The target is an insect (Neoptera) THEM6 protein, or possibly one domain of it: MIFQDLFLFLGVCLTSDVDIFLKHMNNARYIRELDFARFDFYFRCGLYEEIMVKSKGGNAMQGASNIRYRRTIPIFNLYKIETQLVYWDDKAIYLEQRFITLTDGFVRAVALSKQNIIGVSAEEMMKTLAGISVKKPQVPQDLDHWLKSIEASSAKLRPKSD

The starting design is a 68-residue minibinder: QLHYFALPIAVSPDASAEELIAALEEFKDEILEFIDEQGGKNEAEIKRQIRENVELAKKYVEEEYRNQ

The predicted pose of the binder on its target:
Amino acid sequence: MIFQDLFLFLGVCLTSDVDIFLKHMNNARYIRELDFARFDFYFRCGLYEEIMVKSKGGNAMQGASNIRYRRTIPIFNLYKIETQLVYWDDKAIYLEQRFITLTDGFVRAVALSKQNIIGVSAEEMMKTLAGISVKKPQVPQDLDHWLKSIEASSAKLRPKSD
Amino acid sequence: QLHYFALPIAVSPDASAEELIAALEEFKDEILEFIDEQGGKNEAEIKRQIRENVELAKKYVEEEYRNQ
């Protein structure tokens, strides 16, 4: 049920009251909107309760993210953010988030997020939320390539063993 | 510096076009009220643009969600 449910976050691109030169949403605002949409998703699907309330010392931490900008979101345009859980493993859940303008349905930006689950098994949590028979989806190809890129980067940064 | 965050309006994946339209109308009212509270010199033009974009969004929802 969880990865079949898209939760919508409605927003509007507005300028600040002191600067009307911008005709579109700036890149920093995308990140902030994604954070709010993820919190909304966590609350509505029961992830917040399972991780932060029912577990002892549980936490969810963003371990990595990326965003791809396809086209700008014009000022005054309404958009939705679709948040979808697309994969999980024993330690993390993986989200895809899409900015979609409601004037034309165009996907303006796409983000992937690796959410590290601390203090509870992500697989056991998924069984609790979606039923014991829930099947882990096949990893999407773009996510799989991104995870391999993350591991390659980590390997370069790993210090020499003592 | 004032930044506007649109509050989330969660919509079920099973929501009808009518439910989505109602959510858009509610969201519009919240945006217009926020703009009133800010009181900027461009208030009237901003409100006009918001109303126009909400109507475009409603039209899109009716066309895309009609058979759901």

All structures here are computed, and every effect on binding is inferred from those models rather than measured.

The binder has one strand and two helices. Its strand lies along a target strand, with Y4, P8 and I9 against target L14, F9 and L10. The first helix adds F27 and I31, which cover target L10 to V12. The second runs past the target loops holding F76, N77 and L102 to G105. Each variant is built on, and compared with, the best design so far, called the reference.

Problem: What is your call on Y60->L: keep, cut or indifferent?

Solution: Cut; predicted binding worsens sharply. Y60, in the second helix, rests against target L102, D104 and G105. The variant has no reliable placement on the target, perhaps because leucine cannot cover this loop as a broad aromatic ring does.

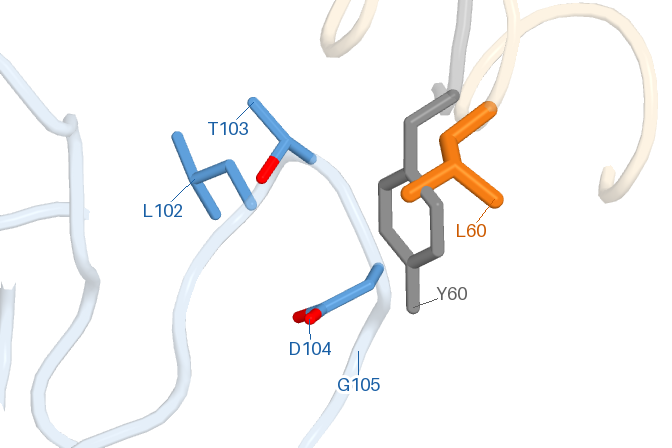
Y60->L beside target L102 to G105, with the old side chain gray, the new one orange and target residues blue. The close-ups each come from a single predicted structure, whose polar contacts are dashed; the discussion ignores those that don't recur across predictions.

Problem: Is the variant with P13->M and L24->Y a gain, a loss or neutral?

Solution: A large predicted loss. Loop residue P13 contacts target D5, while L24, in the first helix, grazes target L10, L78 and L102. The model cannot position the variant confidently. Either a looser loop or a crowding tyrosine could be responsible.

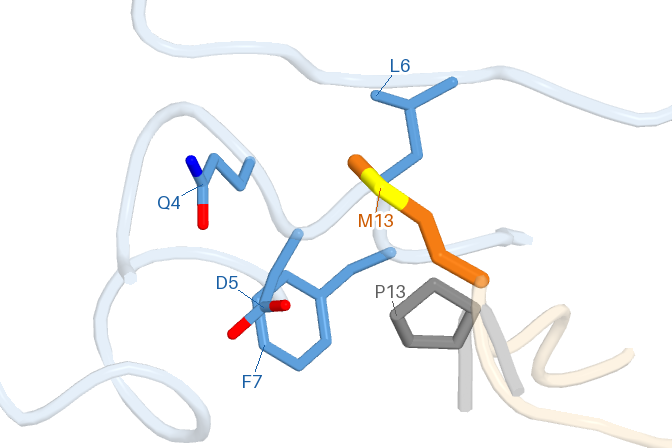
P13->M near target Q4 to F7, with the variant laid onto the reference pose.

Problem: What does F5->H do to affinity?

Solution: It leaves predicted affinity about unchanged. Strand residue F5 has no consistent target contact, and histidine only brushes target V12 and L14, so this side chain probably contributes little. The reference stays.

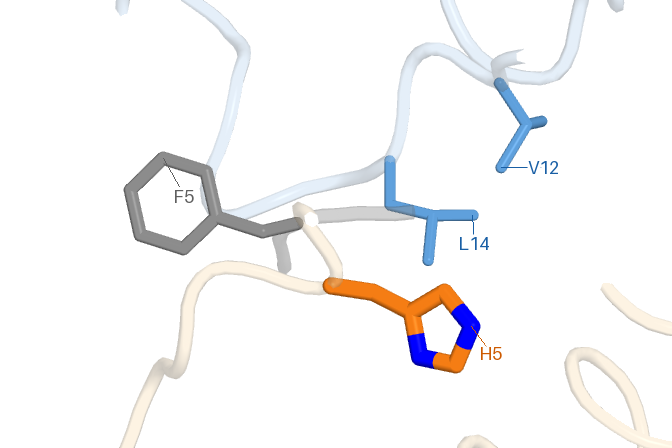
F5->H near target V12 and L14, with the old binder laid onto the new pose.

Problem: Would you keep N53->F, cut it or be indifferent?

Solution: Cut; modelled binding is far worse. N53, in the second helix, hydrogen-bonds to target N77. Phenylalanine is bulkier and its ring cannot make that bond, which may be why no dependable pose emerges.

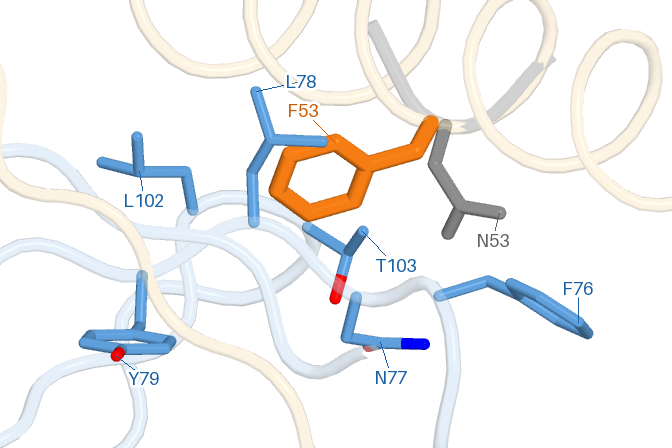
N53->F near target F76 to Y79, L102 and T103, with the variant laid onto the reference pose.

Problem: How would you label N53->D: gain, loss or neutral?

Solution: A large predicted loss, with an uncertain pose. Aspartate matches asparagine's size but is charged and cannot donate a hydrogen bond. With the phenylalanine result, this suggests that the site at target N77 prefers a neutral amide.

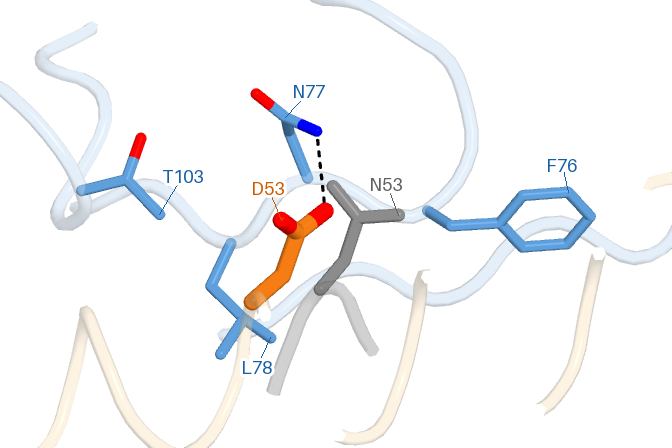
N53->D beside target F76, N77, L78 and T103.

Problem: How does affinity respond to L20->N with I50->L?

Solution: Predicted affinity falls steeply. L20, in the first helix, lightly touches target L8, and I50, in the second, lies against target F76. The variant finds no trustworthy pose. Asparagine removes hydrophobic surface and leucine shifts a branch point, but their effects cannot be separated.

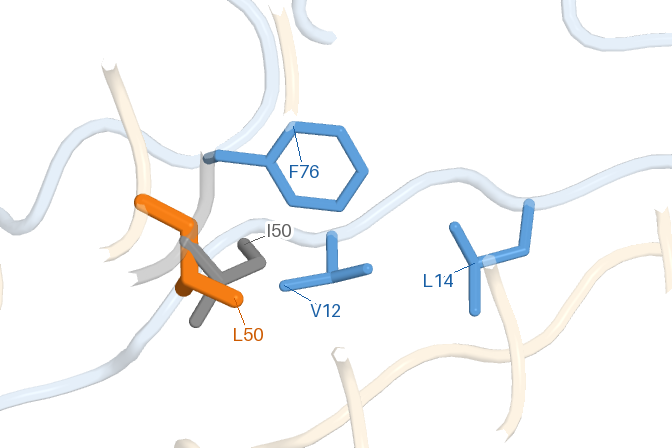
I50->L beside target V12, L14 and F76.

Problem: Keep, cut or indifferent for A6->W with P13->R?

Solution: Indifferent; predicted binding is flat. On the strand, A6 only skims target L10 to V12, whereas tryptophan packs against target F9 and F36. R13 retains proline's contact with target D5, forms a salt bridge to it and reaches target L6. The added contacts do not explain the flat result, and the reference stays.

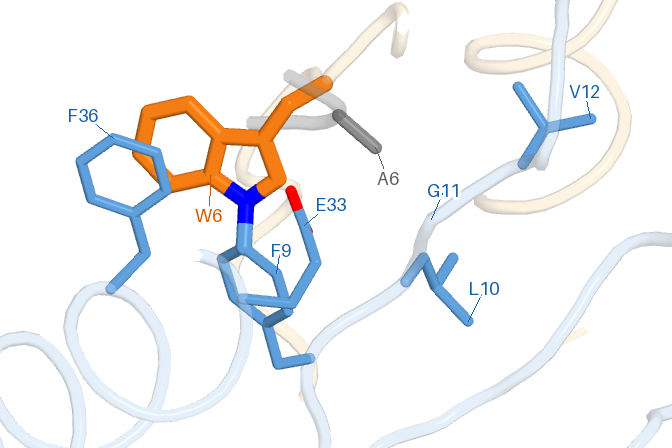
A6->W among target F9 to V12, E33 and F36.

Problem: Does P8->A with Y60->L count as a gain, a loss or neutral?

Solution: A predicted loss. In the reference, strand residue P8 sits against target F9, and Y60 covers the loop around target D104. The drop is milder than with Y60->L alone, but neither variant is reliably placed, so that says little for alanine.

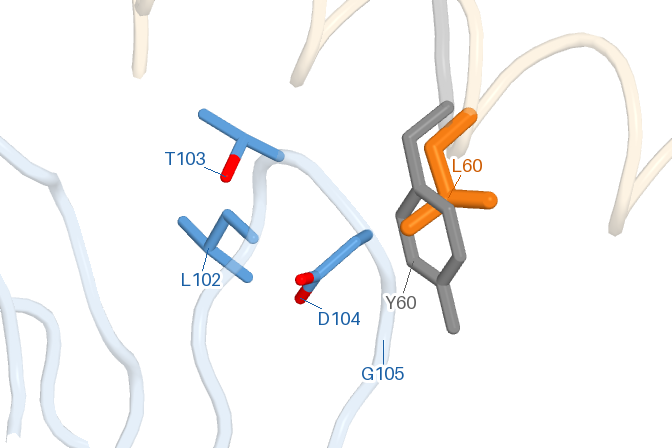
Y60->L beside target L102, T103, D104 and G105.

Problem: What happens to affinity with V11->I?

Solution: Computed affinity hardly moves. Just past the strand, either side chain contacts target L8, so the extra carbon seems tolerated. Binder L7 also gains a backbone hydrogen bond with target L10, but the reference stays.

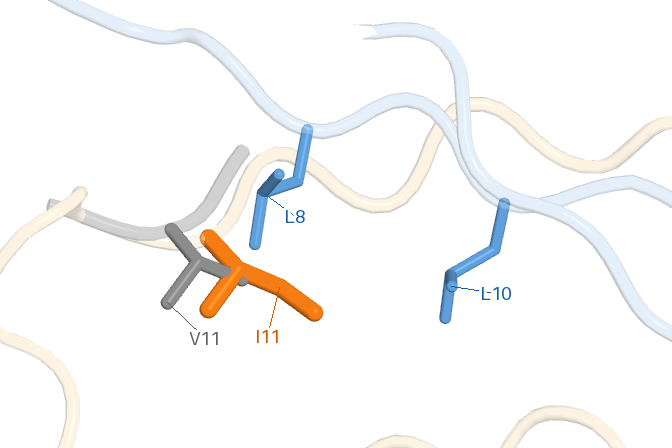
V11->I near target L8 and L10.

Problem: What is your call on F5->Y with P8->Y?

Solution: Indifferent; modelled binding is level. Y5 grazes target V12, L14 and R29, where F5 has no steady partner. Y8 takes over proline's contact with target F9, and binder N53 adds packing against target N77. Both strand positions appear to have room for tyrosine, but neither substitution is carried forward.

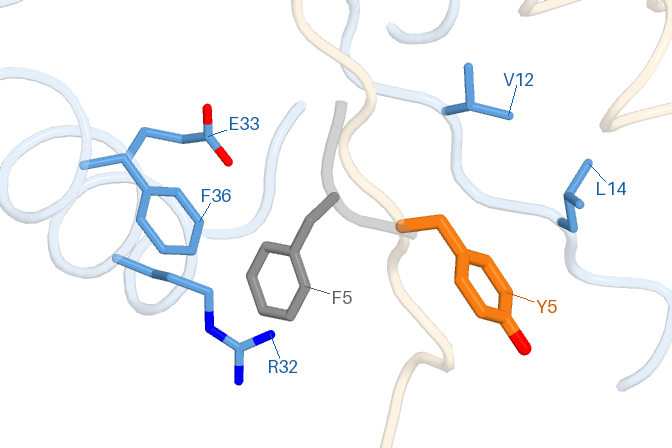
F5->Y near target V12, L14, R32, E33 and F36.

Problem: Label F5->G with I50->K as a gain, a loss or neutral.

Solution: A large predicted loss, without a credible pose. F5 has little target contact to lose, though glycine may loosen the strand. Lysine brings a charge to where I50 meets the ring of target F76. Either could be at fault.

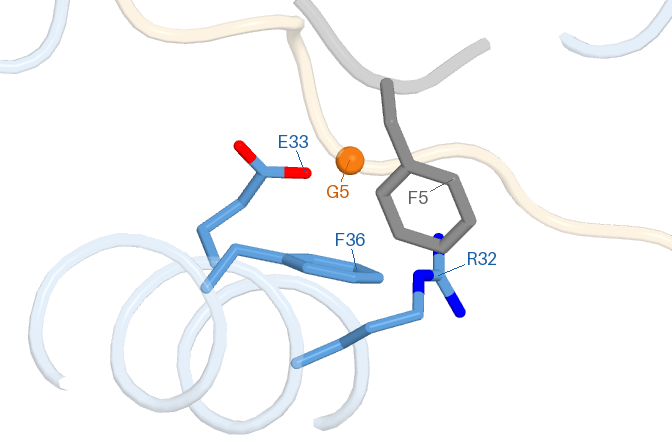
F5->G near target R32, E33 and F36, with the variant laid onto the reference pose.

Problem: What do I50->Y and N53->T together do to affinity?

Solution: They lower predicted affinity, and the binder's placement becomes uncertain. Tyrosine may be too large for the site at target F76, or threonine too short to reproduce asparagine's bond to target N77.

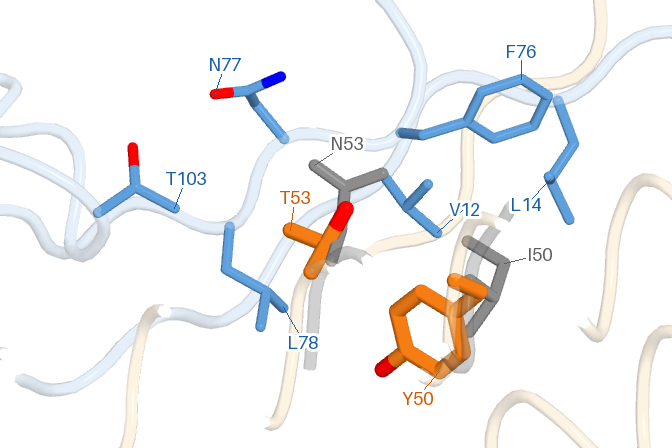
I50->Y and N53->T among target V12, L14, F76 to L78 and T103.

Problem: Would you keep or cut L7->A with G40->F, or is it indifferent?

Solution: Keep; predicted binding improves greatly, and this becomes the reference. On the strand, L7 only brushes target L10, while A7 pairs with it through a backbone hydrogen bond. Loop residue G40 has no steady contact, but F40 rests on target S16. Binder Q1 gains hydrogen bonds to target T15 and S16, and binder L2 meets target C13, although binder Y65 loses its bond to target K80.

The strand seems to be anchored along more of its length. Neither substitution can claim the credit alone, and the same backbone bond to target L10 appears with V11->I without benefit.

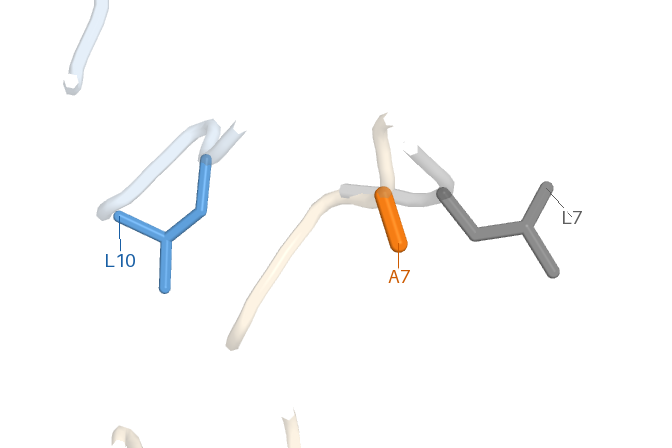
L7->A beside target L10.

Problem: Is I31->V a gain, a loss or neutral?

Solution: A predicted gain, and the new reference. Valine, one carbon smaller, preserves the first helix's contact with target V12. Binder F27 now reaches V12 too, P8 meets target F7, and V11 forms a backbone bond with target L6, while H3 loses contact with target T15. The smaller side chain may let helix and strand settle more snugly.

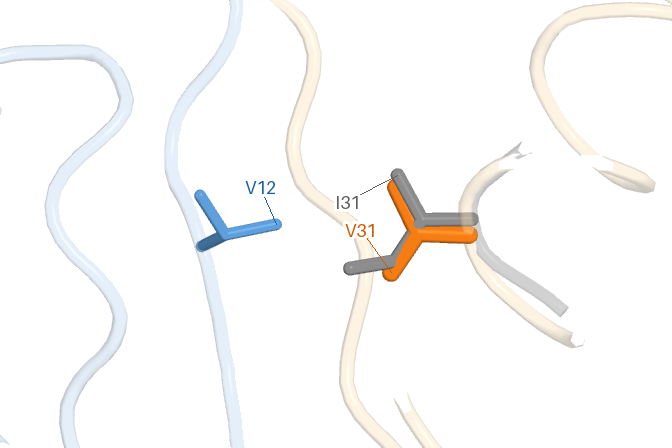
I31->V against target V12.

Problem: Tell me what Y4->F does to affinity.

Solution: It sharply lowers predicted affinity. Either ring at this strand position packs against target C13, M25 and R29, but only tyrosine hydrogen-bonds to the backbone of target N26. Binder P8 and A10 also lose target F7, and V11 its bond to target L6. New contacts from binder H3 to target L14 and I46 to target F76 do not compensate. The hydroxyl probably helps hold the strand in place.

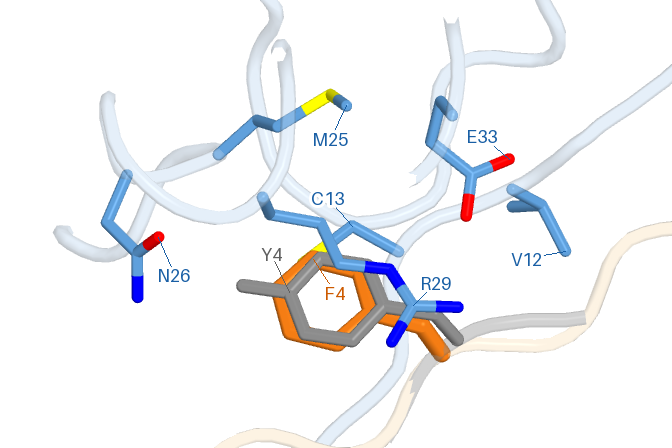
Y4->F among target V12, C13, M25, N26, R29 and E33.

Problem: Keep, cut or indifferent for Q1->D with A10->I?

Solution: Cut; modelled binding worsens. At the binder's tip, D1 retains the bonds to target T15 and S16 and adds one to D17, and binder H3 gains contacts with target L14 to S16. Farther along the strand, I10 touches target R44, where A10 touches F7. Binder P8 loses target F7, V11 its bond to L6, and N42 its contact with V18. These losses may outweigh the additions, though neither substitution is isolated.

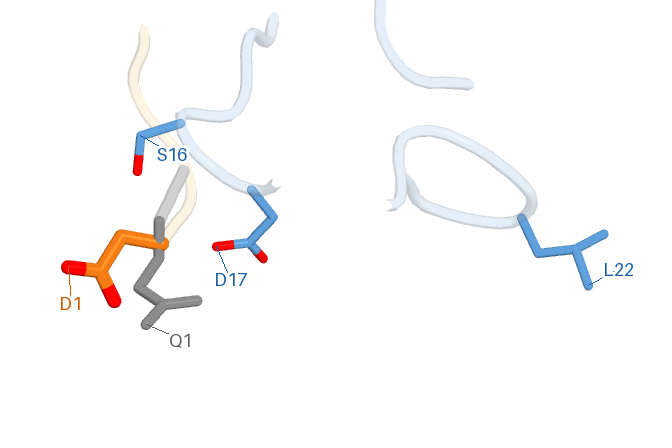
Q1->D near target S16, D17 and L22.

Problem: Gain, loss or neutral for I50->D?

Solution: A large predicted loss, with no convincing pose. I50 now nestles among target V12, L14 and F76. Burying a carboxylate in that hydrophobic patch is likely costly, and aspartate also suits a helix poorly.

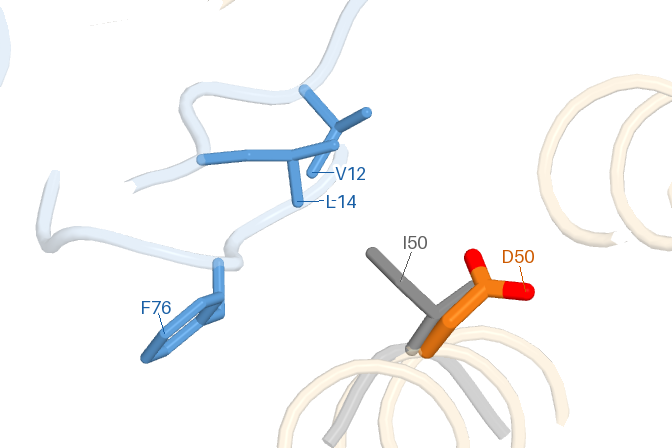
I50->D among target V12, L14 and F76.

The best design carries L7->A, I31->V and G40->F, and is predicted to bind far better than the start, with a confidently modelled interface: QLHYFAAPIAVSPDASAEELIAALEEFKDEVLEFIDEQGFKNEAEIKRQIRENVELAKKYVEEEYRNQ

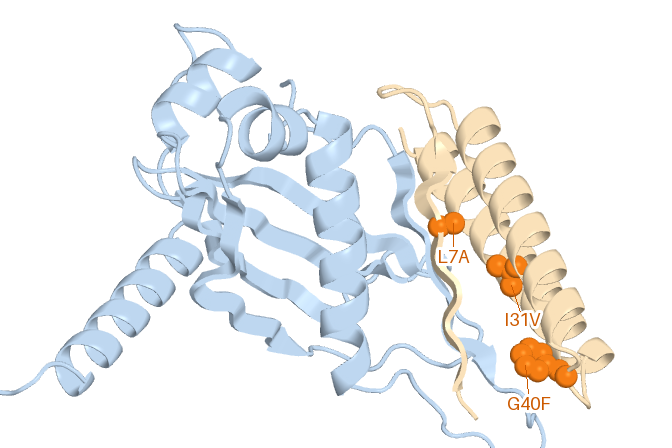
The final complex, with the target pale blue, the binder pale orange and side chains that differ from the start as orange spheres.

The predictions favor a binder that pairs its backbone with target L6 to S16, here through positions 1, 3, 5, 7, 9 and 11. Position 4 wants tyrosine, whose ring packs while its hydroxyl reaches target N26. Alanine at 7 and phenylalanine at 40 are favored as a pair.

From the helices, the models favor hydrophobic cover for target L10, V12, L14 and F76, supplied by F27, a compact valine at 31, F34, I35 and I50. They also favor asparagine at 53 for target N77 and tyrosine at 60 for the loop around target D104.

The substitutions predicted to be costly on their own are phenylalanine at 4 or 53, aspartate at 50 or 53, and leucine at 60. Positions 5 and 11 accept conservative changes, but extra contacts alone do not ensure better predicted binding.